# A helical minibinder against a dioxygenase ferredoxin subunit

The surface covered by this binder is a patchwork of strands and loops, with acidic side chains, hydrophobic ones and a stretch of polar loop. It belongs to the ferredoxin subunit of 3-phenylpropionate/trans-cinnamate dioxygenase from Chloroflexota.

Target sequence: MTEFIKAADLSDIREGKLYPVDIDGEPVCLTKIDGTIYAFSDNCTHISGPLNRGELDGCVITCPLHGARFDITNGKVLRGPARYDLITFPVKIEENSVLVGLPDDE

Starting binder, 68 residues: DRIIEEMERELERIYRKYGREARKSYIRGRKDLNKARRLPRSERNYFFILYQMTIRRFRRRIRRKAQQ

This is the structural model for those sequences.
Amino acid sequence: MTEFIKAADLSDIREGKLYPVDIDGEPVCLTKIDGTIYAFSDNCTHISGPLNRGELDGCVITCPLHGARFDITNGKVLRGPARYDLITFPVKIEENSVLVGLPDDE
Amino acid sequence: DRIIEEMERELERIYRKYGREARKSYIRGRKDLNKARRLPRSERNYFFILYQMTIRRFRRRIRRKAQQ
Repeated sequence: MTEFIKAADLSDIREGKLYPVDIDGEPVCLTKIDGTIYAFSDNCTHISGPLNRGELDGCVITCPLHGARFDITNGKVLRGPARYDLITFPVKIEENSVLVGLPDDE
Repeated sequence: DRIIEEMERELERIYRKYGREARKSYIRGRKDLNKARRLPRSERNYFFILYQMTIRRFRRRIRRKAQQ
């Protein structure tokens, strides 16, 4: 069962900006692209480079350490040195609350 | 190498303390750490991320139960 936890106020999230949040110990990065909120792990799958300090171009995030690239809409790794897809999280919007679904035991 | 040993010790402590309640988390965490051990250092981090997510999920479940 996926548990949804409030991560931020919707009104604080600006188009194209990266927002690192700690959701009950999970390092998550939030952003808004064309009005849609995306949530992904702030840990680059290469060596945990902090993606919130990276560069976002459209839906492509580039890690600041070695330039690994990911599609934030589905997590697909687009360019090494990372070899594994980025972990992404489902998002729900309830009024001014951004809720992020964390993985469950199932 | 030191990181894997620390995670293995954490997982053993959790299983020892919670027994059956931790069984799924133990199996999943063990699988990821075993995979990491078999990979070059530069490829291990993904499995550390998976391991940590498993442990955090377990701790959330236990915390929720303690509140009931």

The binder engages mainly through its third helix. Its N45 hydrogen-bonds to target S48, Y46 and F47 lie against target Y84, and M53 meets target I87, F89 and P103. Arginines farther along pair with the target's E3, D24, E26 and D105.

All structures and changes in binding described here come from computation, not measurement. Each design is made from, and compared with, the best so far, called the reference.

## 1. Y46W, R57P, F58Y, R64L

Together, Y46W, R57P, F58Y and R64L are predicted to weaken binding. In the reference, binder R57 and R64 form salt bridges with target D105 and E3, which their replacements cannot make. The variant has no reliable pose. Proline probably disturbs the binding helix, though its effect is not isolated.

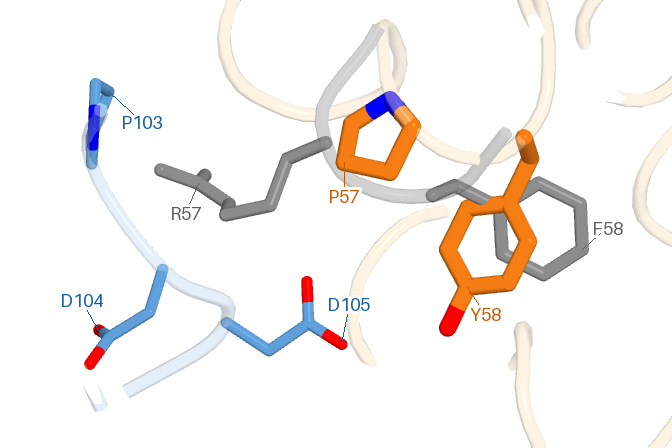
R57P and F58Y laid onto the reference pose near target P103, D104 and D105, with old side chains gray, new ones orange and target residues blue. Here and below, any dashes link polar atoms that lie close in one sampled model; some don't hold up in repeat predictions, and the text doesn't count them.

## 2. L50Q, R57L, R64E

The combination L50Q, R57L and R64E is predicted to diminish binding. The new contacts are uncertain, but binder position 64 now carries a negative charge where it previously paired with target E3, so repulsion is plausible.

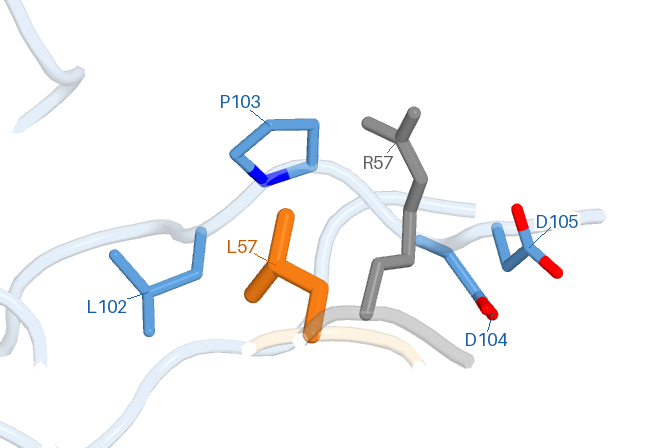
R57L beside target L102, P103, D104 and D105.

## 3. R61H, R64N

With R61H and R64N, predicted binding is essentially unchanged. Binder H61 rests against target D105 without the former salt bridge, and N64 only grazes target E3 and D104. These arginines appear dispensable here. The starting design remains the reference.

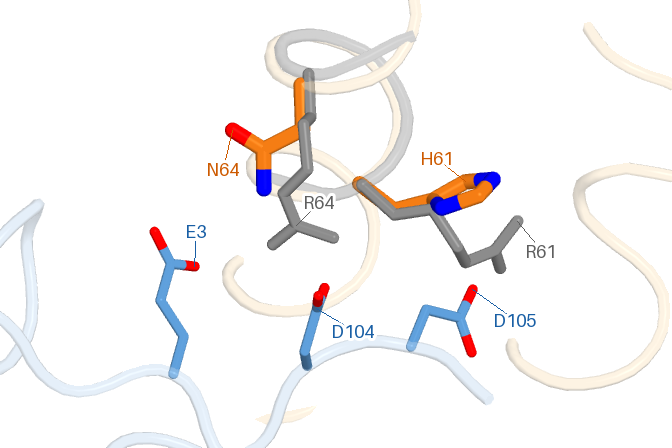
R61H and R64N with target E3, D104 and D105.

## 4. Y46M, L50F, R57Y

Introducing Y46M, L50F and R57Y is predicted to weaken binding. The binder gives up the ring that lies against target T45 and Y84, along with R57's charge near target D105. The added aromatic groups may fit poorly, but the model cannot place them with confidence.

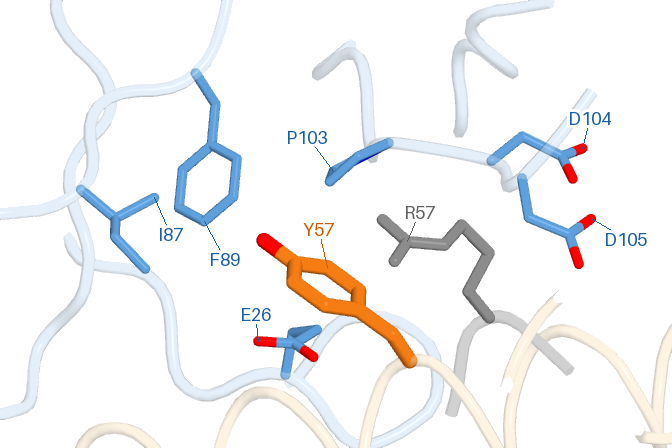
R57Y with target E26, I87, F89, P103 and D105.

## 5. Q52R, R57A

Q52R and R57A are predicted to boost binding, and this design becomes the reference. Binder A57 loses arginine's salt bridge but sits against target D104 and D105. Target D105 also gains a hydrogen bond from binder S25 and packing from binder F58. A smaller side chain may let the target's tail settle against the binder. Position 52 has no persistent contact before or after, although a contribution from its new charge cannot be excluded.

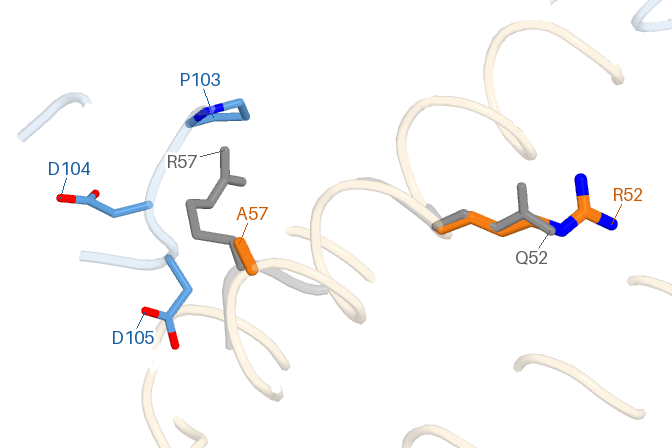
R57A and Q52R, shown with target P103, D104 and D105.

## 6. L50K, R60E, R63L, R64K

The set L50K, R60E, R63L and R64K is predicted to diminish binding sharply. In the reference, binder R60 lies against target D24 and L102 and hydrogen-bonds to the backbone of target P103. Glutamate cannot donate that bond and would face acidic neighbors, a likely cost, though no dependable pose emerges.

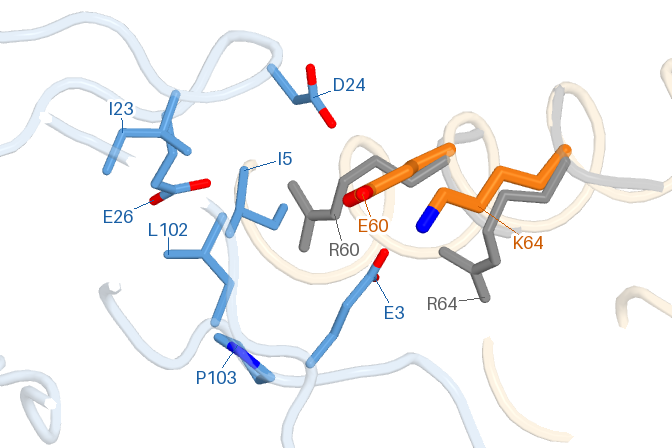
R60E and R64K laid onto the reference pose near target E3, D24, L102 and P103.

## 7. S25A, E43M, R56N, R61K

Combining S25A, E43M, R56N and R61K is predicted to strengthen binding, and all four carry forward. Binder N56 hydrogen-bonds to target E26 in place of arginine's salt bridge. Binder R52 now takes up that pairing, while lying against target P27 and hydrogen-bonding to target N43. Shortening residue 56 may make room for R52, one helical turn away.

Binder K61 keeps the salt bridge to target D105 but not to E106. The binder also loses S25's hydrogen bond and A57's packing with target D105, and E43's salt bridge to target R83. The gains apparently outweigh these losses.

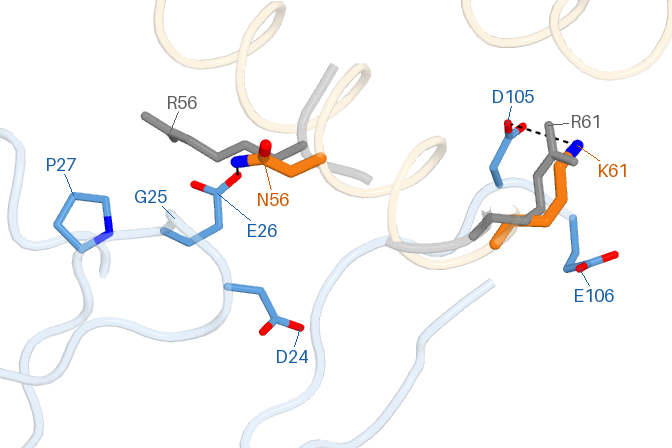
R56N and R61K with target E26, P27, D105 and E106.

## 8. S42T, R52K, R60Y, K61H

S42T, R52K, R60Y and K61H are predicted to weaken binding greatly. Binder R52 and R60 each combine a salt bridge, a hydrogen bond and packing in the reference, with R60 now reaching target E3. Neither lysine nor tyrosine reproduces arginine's flat, charged array of donors, which may explain why the variant has no well-defined placement.

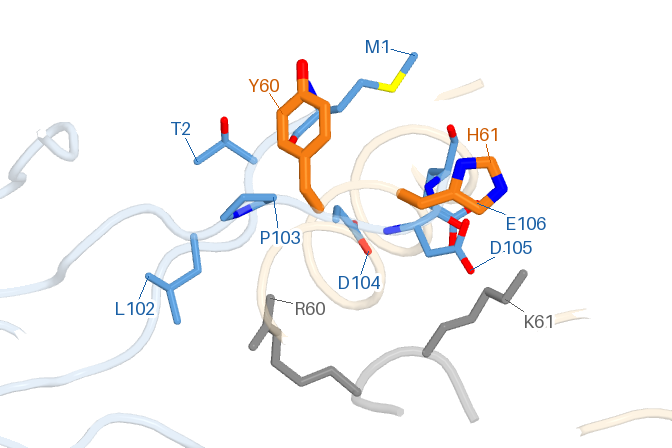
R60Y and K61H laid onto the reference pose near target L102, P103, D105 and E106.

## 9. N34D, S42D, F48Y

The mutations N34D, S42D and F48Y are predicted to boost binding, giving a new reference. Binder D42 only brushes target H46, as serine does, and positions 34 and 48 still make no lasting contact. Binder M43 now packs against target R83, but the contacts do not clearly explain the gain.

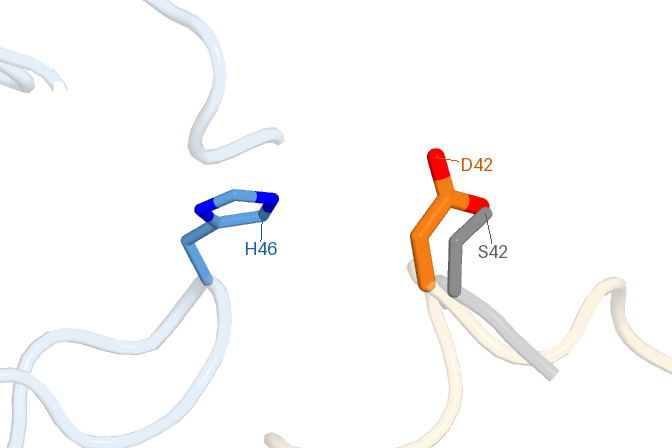
S42D beside target H46.

## 10. R52Y, A57E

Pairing R52Y with A57E is predicted to diminish binding severely. The binder loses R52's charge opposite target E26 and puts a carboxylate where alanine touches target D104. Both changes look electrostatically unfavorable, although the resulting geometry is unresolved.

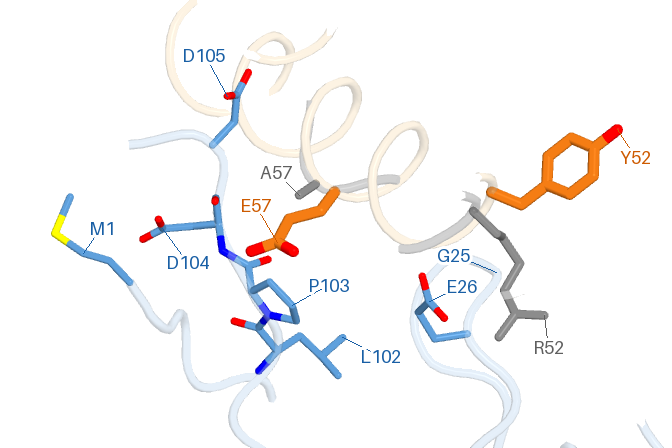
R52Y and A57E laid onto the reference pose near target E26, P103, D104 and D105.

## 11. R52M, A57R, R63G

For R52M, A57R and R63G, the prediction is much weaker binding. No trustworthy pose results. The replacements cannot keep the salt bridges from binder R52 to target E26 and binder R63 to target D24, and arginine at 57 may crowd the target's tail.

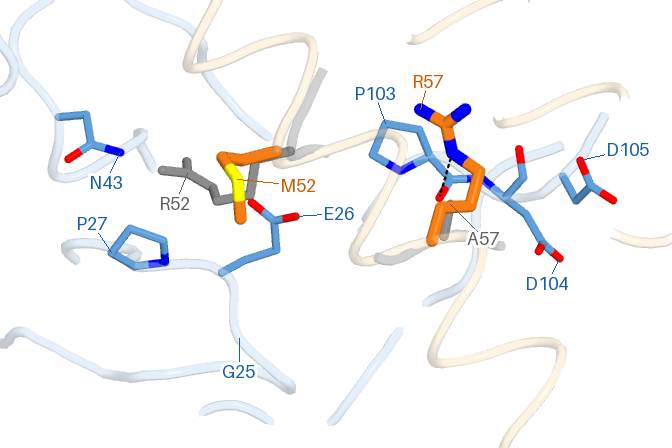
A57R and R52M with target E26, P27, N43, D104 and D105.

## 12. Y46W, F58D, R64E

Y46W, F58D and R64E are predicted to weaken binding substantially. In the reference, binder F58 touches target D105, and binder R64 pairs with target E3 and E106, so acids at these positions probably repel. Tryptophan may also be too large for Y46's site among target T45, Y84 and I87. The pose is too uncertain to tell.

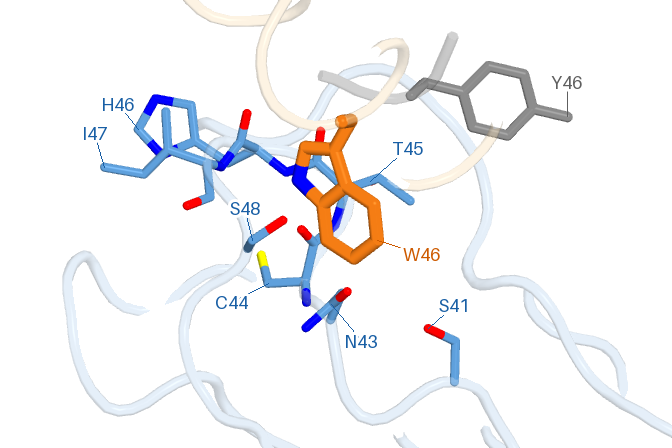
Y46W laid onto the reference pose near target N43, T45, H46 and S48.

## 13. R28Y, Y46N, L50W

Together, R28Y, Y46N and L50W are predicted to diminish binding greatly. Binder N46 still touches target Y84 but no longer T45 or I87, and binder Y28 loses the salt bridge to target D105. Binder W50 packs against target I87 and binder R64 gains a salt bridge to target D104, apparently too little compensation.

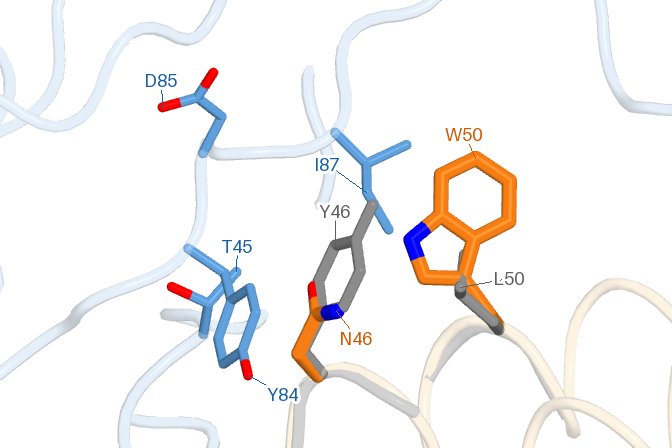
Y46N and L50W with target T45, Y84, D85 and I87.

## 14. R20P, M43E, N56G, A57R

Introducing R20P, M43E, N56G and A57R is predicted to weaken binding sharply. Binder E43 regains its salt bridge to target R83, and binder R57 meets target P103 and D104. However, target E26 loses both its hydrogen bond from binder N56 and its pairing with binder R52. The binder's N45 and I49 also release the backbone of target C44 and target I87, respectively. These scattered losses suggest a shifted interface, perhaps because proline and glycine destabilize their helices.

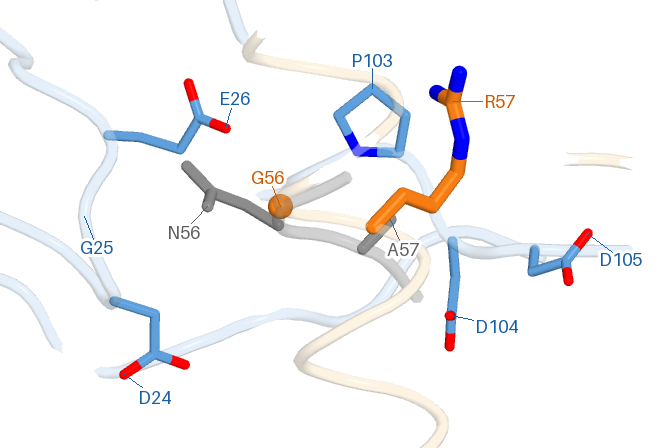
A57R and N56G with target G25, E26, P103 and D104.

## 15. M43F, M53R, N56H

With M43F, M53R and N56H, binding is predicted to diminish steeply. In the reference, binder M53 nestles among target E26, I87, F89 and P103. Burying a charge in this largely nonpolar site is probably costly, though the variant cannot be positioned reliably.

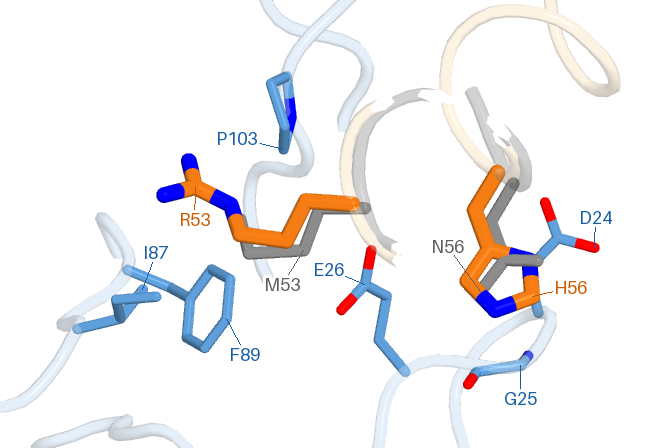
M53R and N56H with target E26, I87, F89 and P103.

## 16. D42S, Y46F, F58K, R60M

D42S, Y46F, F58K and R60M are predicted to weaken binding severely. Methionine might preserve some of binder R60's packing, but not its salt bridge to target E3 or its hydrogen bond to the backbone of target P103. That loss is a plausible cause, although the bound arrangement remains in doubt.

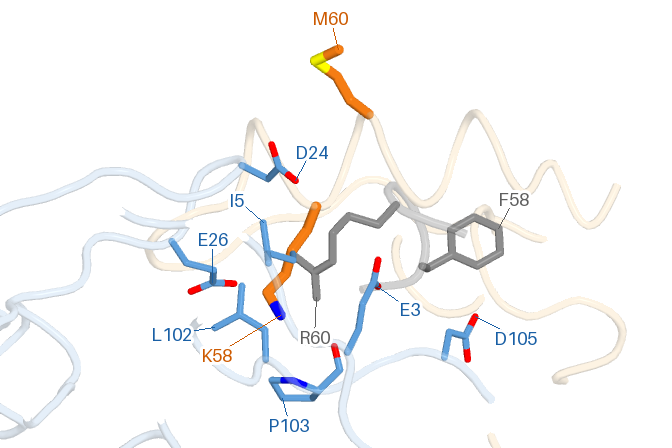
R60M and F58K laid onto the reference pose near target E3, D24, L102, P103 and D105.

## The resulting binder

Design 9 is the best overall and is predicted to bind far more strongly than the start. It carries S25A, N34D, S42D, E43M, F48Y, Q52R, R56N, R57A and R61K.

Its sequence: DRIIEEMERELERIYRKYGREARKAYIRGRKDLDKARRLPRDMRNYFYILYRMTINAFRRKIRRKAQQ

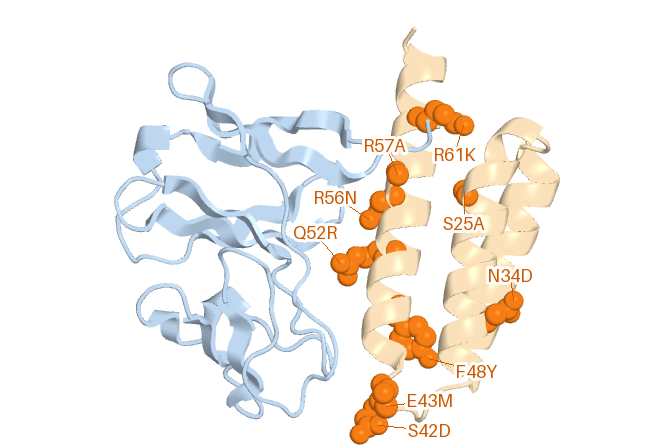
The whole complex, with the target pale blue, the binder pale orange and side chains that differ from the start as orange spheres.

## What this target wants from a binder

The predictions favor a helix with a nonpolar contact patch followed by basic side chains. Because mutations always come in groups, preferences at single positions are inferences.

Binder Y46, F47, I49 and M53 supply aromatic and aliphatic packing across target Y84, I87, F89 and P103, while binder N45 hydrogen-bonds to target C44 and S48. Arginine is favored at binder positions 52 and 60, where it combines charge pairing, hydrogen bonding and packing. Between them, shorter side chains fare best: asparagine at 56 against target E26, and alanine at 57 against target D104. Binder R28, K61, R63 and R64 complement the surrounding acids, although the charges at 61 and 64 appear replaceable in the starting design.

The predictions disfavor designs with acids at binder positions 57, 58, 60 or 64, a charge at 53, bulk at 57, a replacement for Y46, or proline or glycine within the helices.